# Minibinder mutants against a surface antigen

Target, a surface antigen or one domain of it: MTNPNLTNTNNQTSRVNIDPNDHWRSSYATRPYYQEASLDTPDLDYDRDFSKAYELGSRARAEHDRNTQFEDVEGNLKESWEELKAESRLKWEQAKQAIKDAWDRI

Starting binder: NKTDAEKIRDLLKQFRSQLRTRRKNYRIRFEKIMKAKGKQSPEEFRKDMRELRKAERKDLRIILNYNRQKFKELFEEIAQ

The structures and binding effects described here were all computed, and none was measured.

## Arginine in place of Asn1, isoleucine in place of Gln18, lysine in place of Arg22

Asn1 lay in a loop, with no lasting target contact. On the binder's first helix, Gln18 rested against target Thr30, and Arg22 hydrogen-bonded to target Gln35 and Ser38. The predicted consequence of these changes was much worse binding than the starting design's.

Ile18 still met Thr30, but Lys22 only leaned on Gln35, and binder Lys58 lost its hydrogen bond to target Tyr34. Giving up these bonds without gaining new packing may have been the cost.

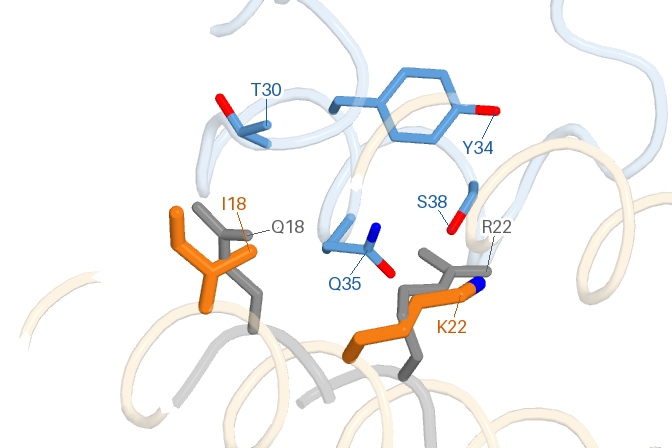
Lysine in place of Arg22 and isoleucine in place of Gln18, with target Thr30, Gln35 and Ser38; old side chains are gray, new ones orange and target residues blue. The close-ups each come from a single predicted structure, whose polar contacts are dashed; some don't hold up in repeat predictions, and the text doesn't count them.

## Glutamate in place of Asn25, glycine in place of Ala55

Asn25, on the first helix, hydrogen-bonded to target Ser38 and the Gln35 backbone and touched Leu39. Ala55, on the second, grazed target Pro42. Predicted affinity fell far below that of the running best, still the starting design.

No reliable bound arrangement emerged. Glutamate is longer than asparagine and lacks its hydrogen-bond donor, while glycine weakens helices, so either could have been responsible.

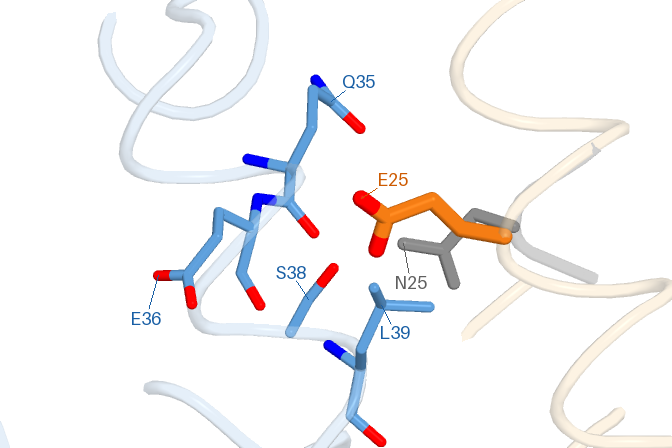
Glutamate in place of Asn25, laid onto the earlier pose, with target Gln35, Ser38 and Leu39.

## Leucine in place of Thr21, phenylalanine in place of Arg22

Both first-helix residues lay against target Gln35, and Arg22 also hydrogen-bonded to it and to Ser38. Benchmarked against the running best, this mutant ranked higher for predicted binding, and both changes were carried forward.

Leu21 reached target Pro32 as well as Gln35, and Phe22 lay on Gln35. Binder Arg29 gained a hydrogen bond to the target's Pro42 backbone, and binder Asp59 settled against target Ala29. The added packing apparently outweighed losing Arg22's hydrogen bonds and a salt bridge between binder Lys32 and target Asp40, though neither change could be credited alone.

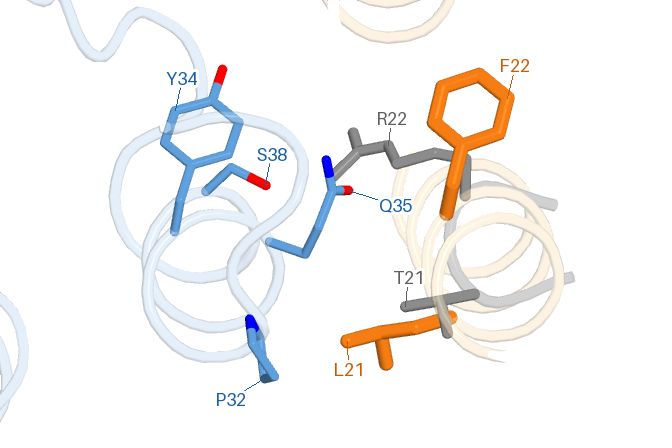
Leucine in place of Thr21 and phenylalanine in place of Arg22, with target Pro32, Gln35 and Ser38.

## Glutamate in place of Asp59, asparagine in place of Ile62, proline in place of Glu73

On the second helix, Asp59 hydrogen-bonded to target Tyr34 and Gln35, Ile62 covered target Ser27, Tyr28 and Ala29, and Glu73 had no regular partner. Together, the changes pushed predicted binding sharply downward.

The model could not place this binder with confidence. Plausible causes included an overlong acid at 59, a polar group replacing hydrophobic packing at 62, and a helix-breaking proline.

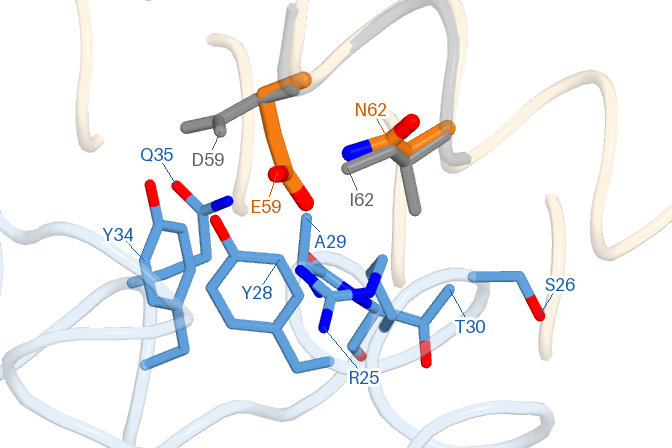
Glutamate in place of Asp59 and asparagine in place of Ile62, laid onto the earlier pose, with target Tyr28, Ala29 and Tyr34.

## Phenylalanine in place of Tyr26, glycine in place of Lys58, threonine in place of Ile63

First-helix Tyr26 brushed target Gln35. On the second helix, Lys58 hydrogen-bonded to target Tyr28 and Tyr34, and Ile63 touched target Thr30. With these changes, the binder was predicted to hold the target far more loosely.

Its position was uncertain. Glycine removed the amine that had linked the target's tyrosines, and threonine offered less nonpolar surface, so these two were likelier causes than the change at 26.

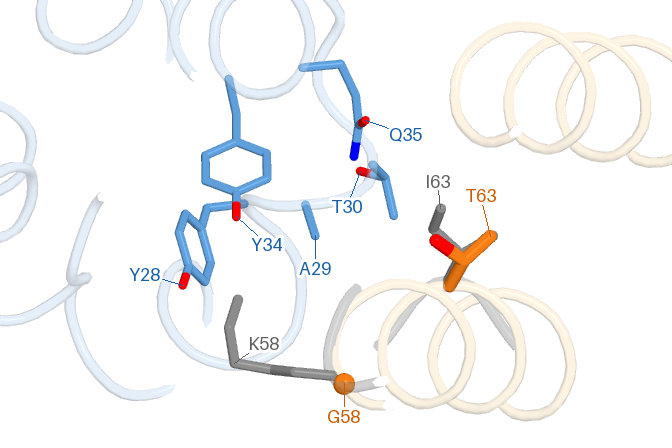
Glycine in place of Lys58 and threonine in place of Ile63, laid onto the earlier pose, with target Tyr28, Thr30 and Tyr34.

## Serine in place of Thr3, asparagine in place of Asp59, glutamate in place of Lys70

Loop residue Thr3 and second-helix Lys70 made no steady contact, whereas Asp59 lay against target Ala29 and hydrogen-bonded to Tyr34 and Gln35. The computed effect was a large loss of binding.

Asn59 kept the Tyr34 bond but lost Ala29 and Gln35, while binder Lys58 gained a bond to the target's Leu44 backbone. As asparagine is nearly aspartate's shape, the charge may have mattered, although the other changes could have contributed.

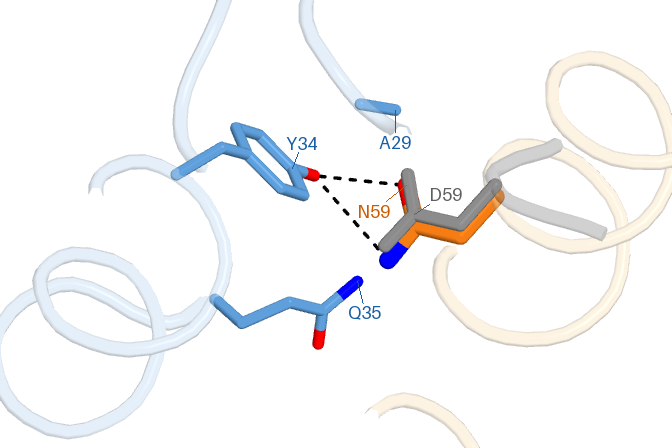
Asparagine in place of Asp59, with target Ala29, Tyr34 and Gln35.

## Valine in place of Tyr66, lysine in place of Glu73

Second-helix Tyr66 lay across target Ser27 and Thr30, while Glu73 stayed clear of the interface. Modelled affinity decreased steeply relative to the running best.

The binder docked differently, with Val66 against target Glu36 and Leu39. The tyrosine ring had probably helped fix the original orientation, and valine may have been too small to substitute.

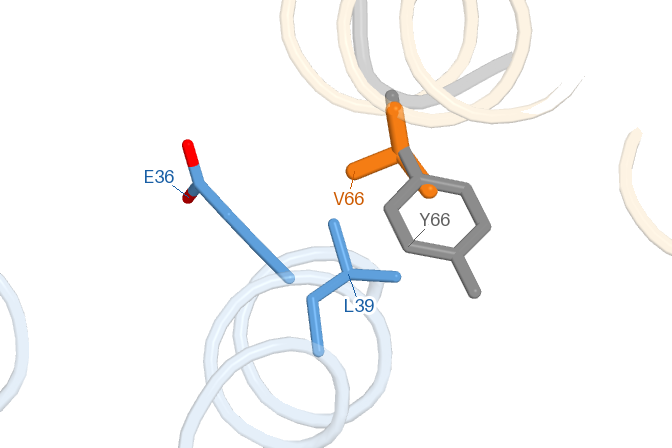
Valine in place of Tyr66, with the old binder laid onto the new pose, beside target Glu36 and Leu39.

## Glutamate in place of Asp59, threonine in place of Tyr66

Asp59 engaged target Ala29, Tyr34 and Gln35, and Tyr66 covered target Ser27 and Thr30. Against the running best, the mutant ranked far lower for predicted binding.

No convincing complex formed in the model. Glutamate kept the charge but carried it farther out, and threonine lacked the ring, so two second-helix anchors were probably disturbed at once.

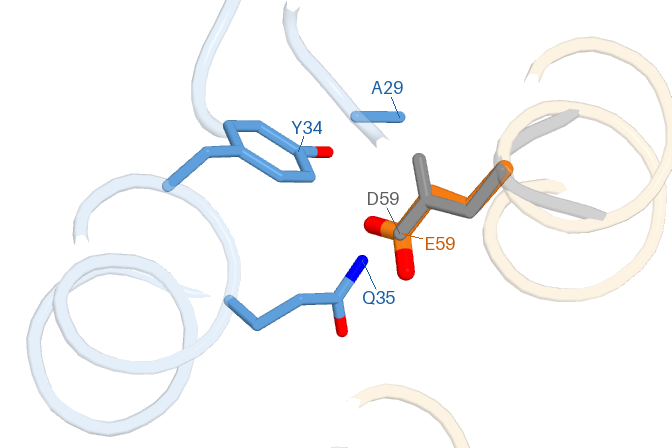
Glutamate in place of Asp59, laid onto the earlier pose, with target Ala29, Tyr34 and Gln35.

## Leucine in place of Phe22, glutamine in place of Asn25, valine in place of Ile62

Phe22 touched target Gln35, Asn25 hydrogen-bonded to that residue's backbone, and Ile62 covered target Ser27 through Ala29. These changes drove expected binding well down.

The binding mode was unresolved. Although each change was conservative, glutamine may have been too long at 25 and valine too short at 62.

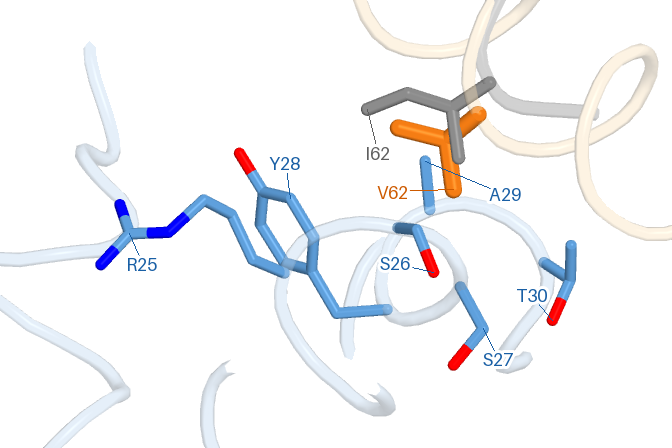
Valine in place of Ile62, laid onto the earlier pose, with target Ser27, Tyr28 and Ala29.

## Arginine in place of Gln18, valine in place of Ile62, tryptophan in place of Tyr66

Gln18 and Tyr66 met target Thr30 from different helices, and Ile62 sat on target Ser27 through Ala29. So changed, the binder was predicted to bind much more weakly.

No dependable placement was found. Arginine and tryptophan might have crowded Thr30 while valine underfilled the neighboring patch.

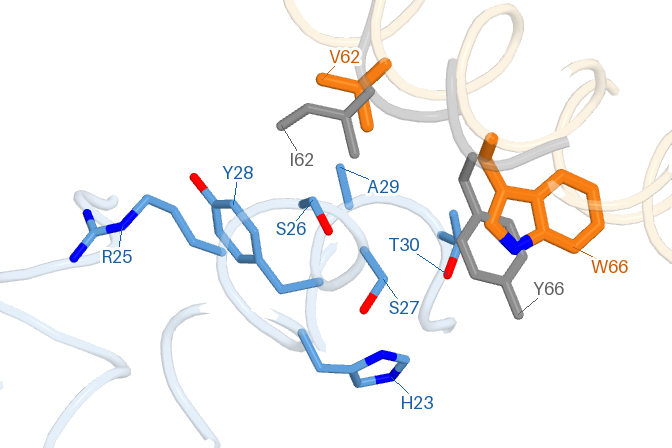
Valine in place of Ile62 and tryptophan in place of Tyr66, laid onto the earlier pose, with target Ser27, Tyr28, Ala29 and Thr30.

## Asparagine in place of Phe22, leucine in place of Ile62

Phe22 rested on target Gln35, and Ile62 on target Ser27, Tyr28 and Ala29. In the prediction, binding worsened greatly.

Asn22 hardly reached Gln35, and Leu62 lost Ser27. Binder Asn25 let go of target Leu39, and binder Lys58 traded its bonds to target Tyr28 and Tyr34 for one to the Leu44 backbone. Isoleucine's branching may have suited this patch better than leucine's, but the lost ring at 22 could also have mattered.

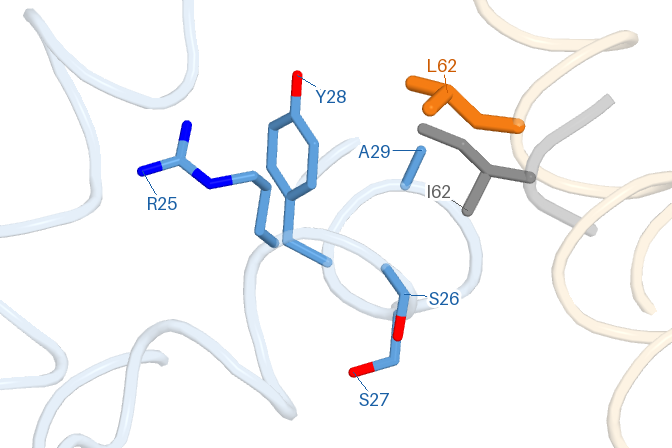
Leucine in place of Ile62, with target Ser27, Tyr28 and Ala29.

## Serine in place of Asn25, lysine in place of Asp48, serine in place of Ala55

Asn25 hydrogen-bonded to the target's Gln35 backbone and touched Gln35 and Leu39. Second-helix Asp48 and Ala55 had no persistent contacts. Predicted affinity increased relative to the running best, and all three changes were kept.

Ser25 hydrogen-bonded to Gln35 and lay against it, no longer touching Leu39. Ser55 skimmed target Tyr34 and Pro42, and Lys48 made no steady contact. A small polar residue at 25 may have fitted more comfortably, but the contacts did not clearly explain the gain.

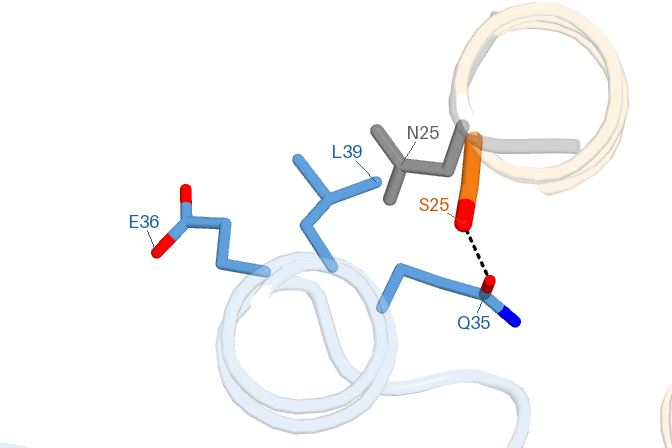
Serine in place of Asn25, with target Gln35 and Leu39.

## Phenylalanine in place of Leu21, valine in place of Phe22, asparagine in place of Arg29

Along the first helix, Leu21 sat on target Pro32 and Gln35, and Phe22 now only grazed Gln35. Arg29 stretched over target Ser38, Leu39 and Pro42, hydrogen-bonding to the Pro42 backbone. Compared with the running best, this mutant placed far lower for computed binding.

Its docking was doubtful. Phenylalanine may have been too bulky at 21, and asparagine probably lacked arginine's reach.

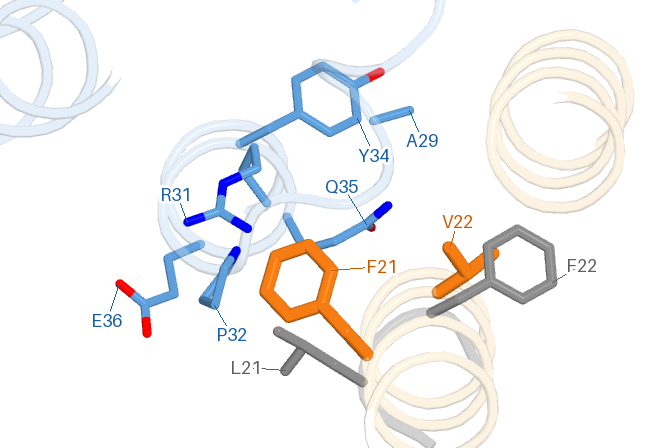
Phenylalanine in place of Leu21 and valine in place of Phe22, laid onto the earlier pose, with target Pro32 and Gln35.

## Leucine in place of Arg29, glutamate in place of Lys32, methionine in place of Tyr66

First-helix Arg29 and Lys32 hydrogen-bonded to the target backbone at Pro42 and Leu39, respectively, and Tyr66 covered target Ser27 and Thr30. The changes sent predicted binding a long way down.

The model settled on no trustworthy complex. Neither leucine nor glutamate can donate a side-chain hydrogen bond to a backbone carbonyl, and flexible methionine was probably a poor substitute for a flat ring.

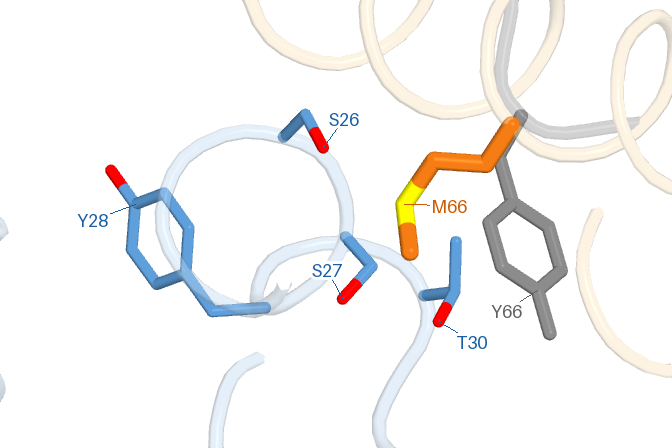
Methionine in place of Tyr66, laid onto the earlier pose, with target Ser27 and Thr30.

## Alanine in place of Leu21, tryptophan in place of Arg29, asparagine in place of Tyr66

Leu21 contacted target Pro32 and Gln35, Arg29 target Ser38, Leu39 and Pro42, and Tyr66 target Ser27 and Thr30. Once all three were changed, the binder's expected grip was far looser.

It had no well-defined position. Alanine and asparagine presumably gave up packing, while rigid tryptophan was unlikely to follow arginine's path to the Pro42 backbone.

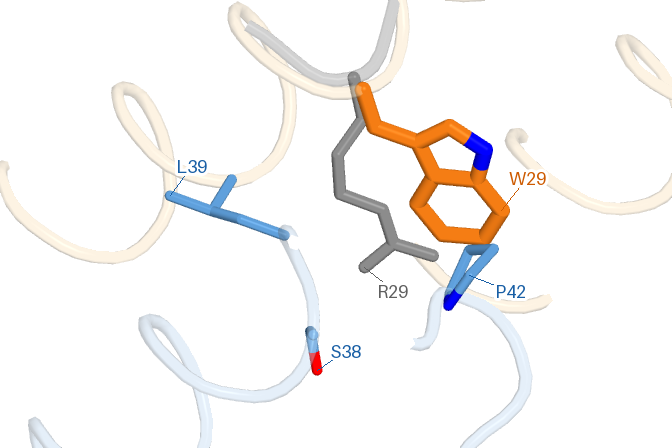
Tryptophan in place of Arg29, laid onto the earlier pose, with target Ser38, Leu39 and Pro42.

## Phenylalanine in place of Tyr26, glycine in place of Arg53

Tyr26 lightly touched target Tyr34 and Gln35, and second-helix Arg53 had no stable target partner. Predicted binding held at about the same level, and the running best stayed unchanged.

Neither new residue made steady contact, and binder Leu21 slipped off target Gln35. The Tyr26 hydroxyl and Arg53 side chain seemed dispensable, which also suggested that the earlier mutant containing Phe26 had suffered from its other changes.

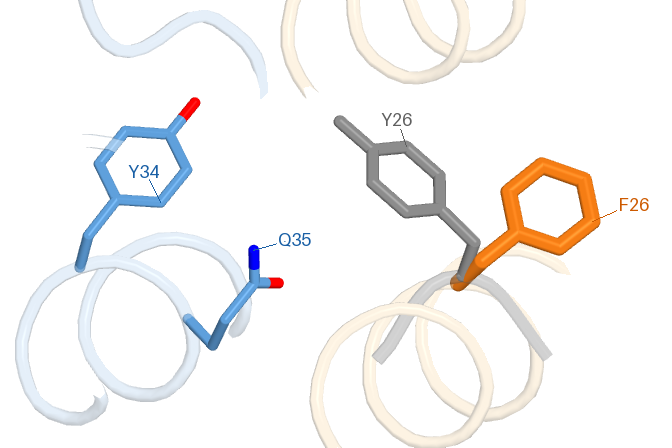
Phenylalanine in place of Tyr26, with target Tyr34 and Gln35.

## Isoleucine in place of Leu21, leucine in place of Phe22, valine in place of Ile62

Leu21 lay on target Pro32 and Gln35, Phe22 skimmed Gln35, and Ile62 spanned target Ser27 through Ala29. Computed affinity dropped far beneath the running best's.

Ile21 and Leu22 kept their predecessors' contacts, but Val62 retained only Ala29. The binder shifted, and its Arg29 lost target Leu39 and Pro42. A shorter side chain at 62 may have unseated the interface, although that change was never tested alone.

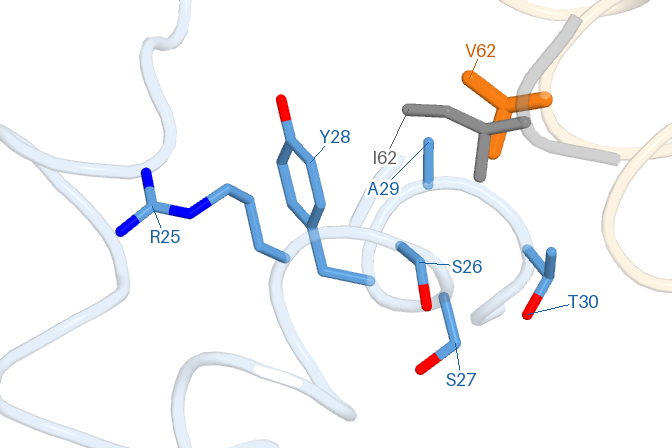
Valine in place of Ile62, with target Ser27, Tyr28 and Ala29.

## Methionine in place of Phe22, tyrosine in place of Lys58

Phe22 made slight contact with target Gln35, while Lys58 hydrogen-bonded to target Tyr28 and Tyr34. Set beside the running best, the mutant ranked much lower for modelled binding.

Its placement was unreliable. As with glycine at 58, losing the flexible amine between the target's tyrosines was a likely cause, though Met22 could not be excluded.

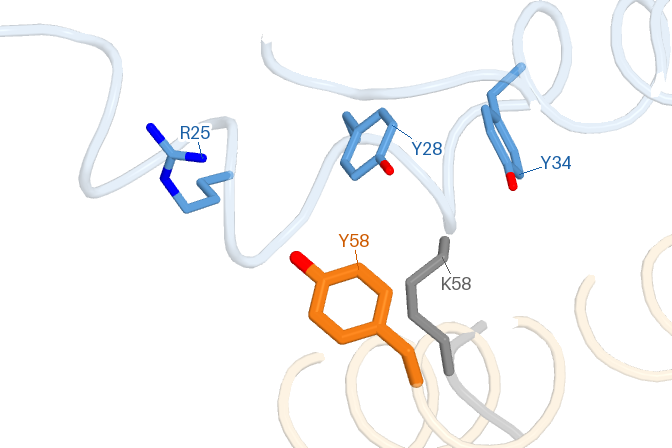
Tyrosine in place of Lys58, with target Tyr28 and Tyr34.

## Histidine in place of Gln18, histidine in place of Ser25, tyrosine in place of Lys32

Gln18 touched target Thr30, Ser25 hydrogen-bonded to target Gln35, and Lys32 bonded to the target's Leu39 backbone. These first-helix changes pushed predicted binding steeply downward.

No credible bound structure resulted. Histidine may have crowded position 25, as glutamate and glutamine perhaps had, and tyrosine probably could not reproduce lysine's backbone bond.

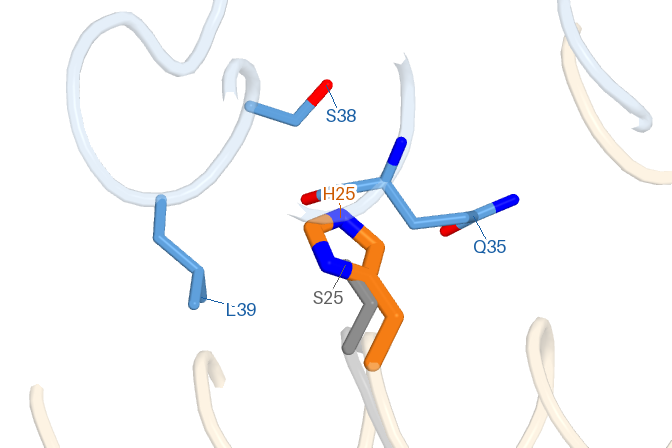
Histidine in place of Ser25, with target Gln35, Ser38 and Leu39.

## The overall best design

The best design had leucine in place of Thr21, phenylalanine in place of Arg22, serine in place of Asn25, lysine in place of Asp48 and serine in place of Ala55. It was predicted to bind far better than the starting design, with a confidently modelled interface.

Final binder: NKTDAEKIRDLLKQFRSQLRLFRKSYRIRFEKIMKAKGKQSPEEFRKKMRELRKSERKDLRIILNYNRQKFKELFEEIAQ

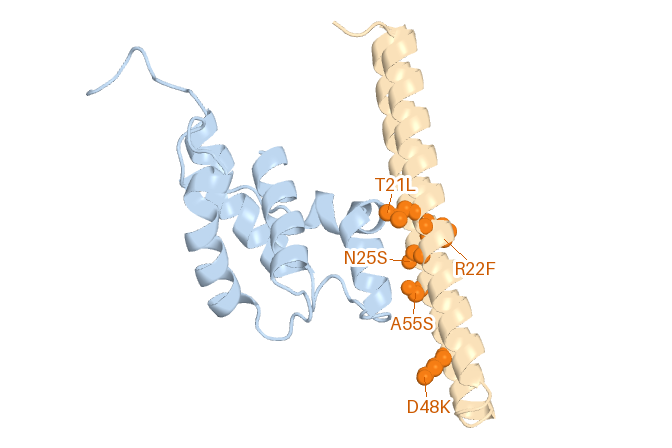
The final complex, with the target pale blue, the binder pale orange and side chains that differ from the start as orange spheres.

## What the predictions favored

Every mutant combined changes, so preferences at single positions were inferences. On the binder's first helix, the predictions favored leucine at 21 against target Pro32 and Gln35, and a small polar residue at 25 beside Gln35. Long, basic donors at 29 and 32 suited the target backbone at Pro42 and Leu39. Gln18 and Ile28 added packing on target Thr30 and Leu39. Phenylalanine was worth retaining at 22 despite its light contact, since every mutant replacing it ranked far lower.

On the second helix, they favored the original side chains: Lys58 bridging target Tyr28 and Tyr34, the short acid Asp59 at Tyr34, Ile62 on target Ser27 through Ala29, Ile63 on Thr30, and the Tyr66 ring across Ser27 and Thr30.

They argued against larger residues at 25, marked size changes at 21, loss of the basic side chains at 29, 32 or 58, and even conservative substitutions at 59, 62 or 66.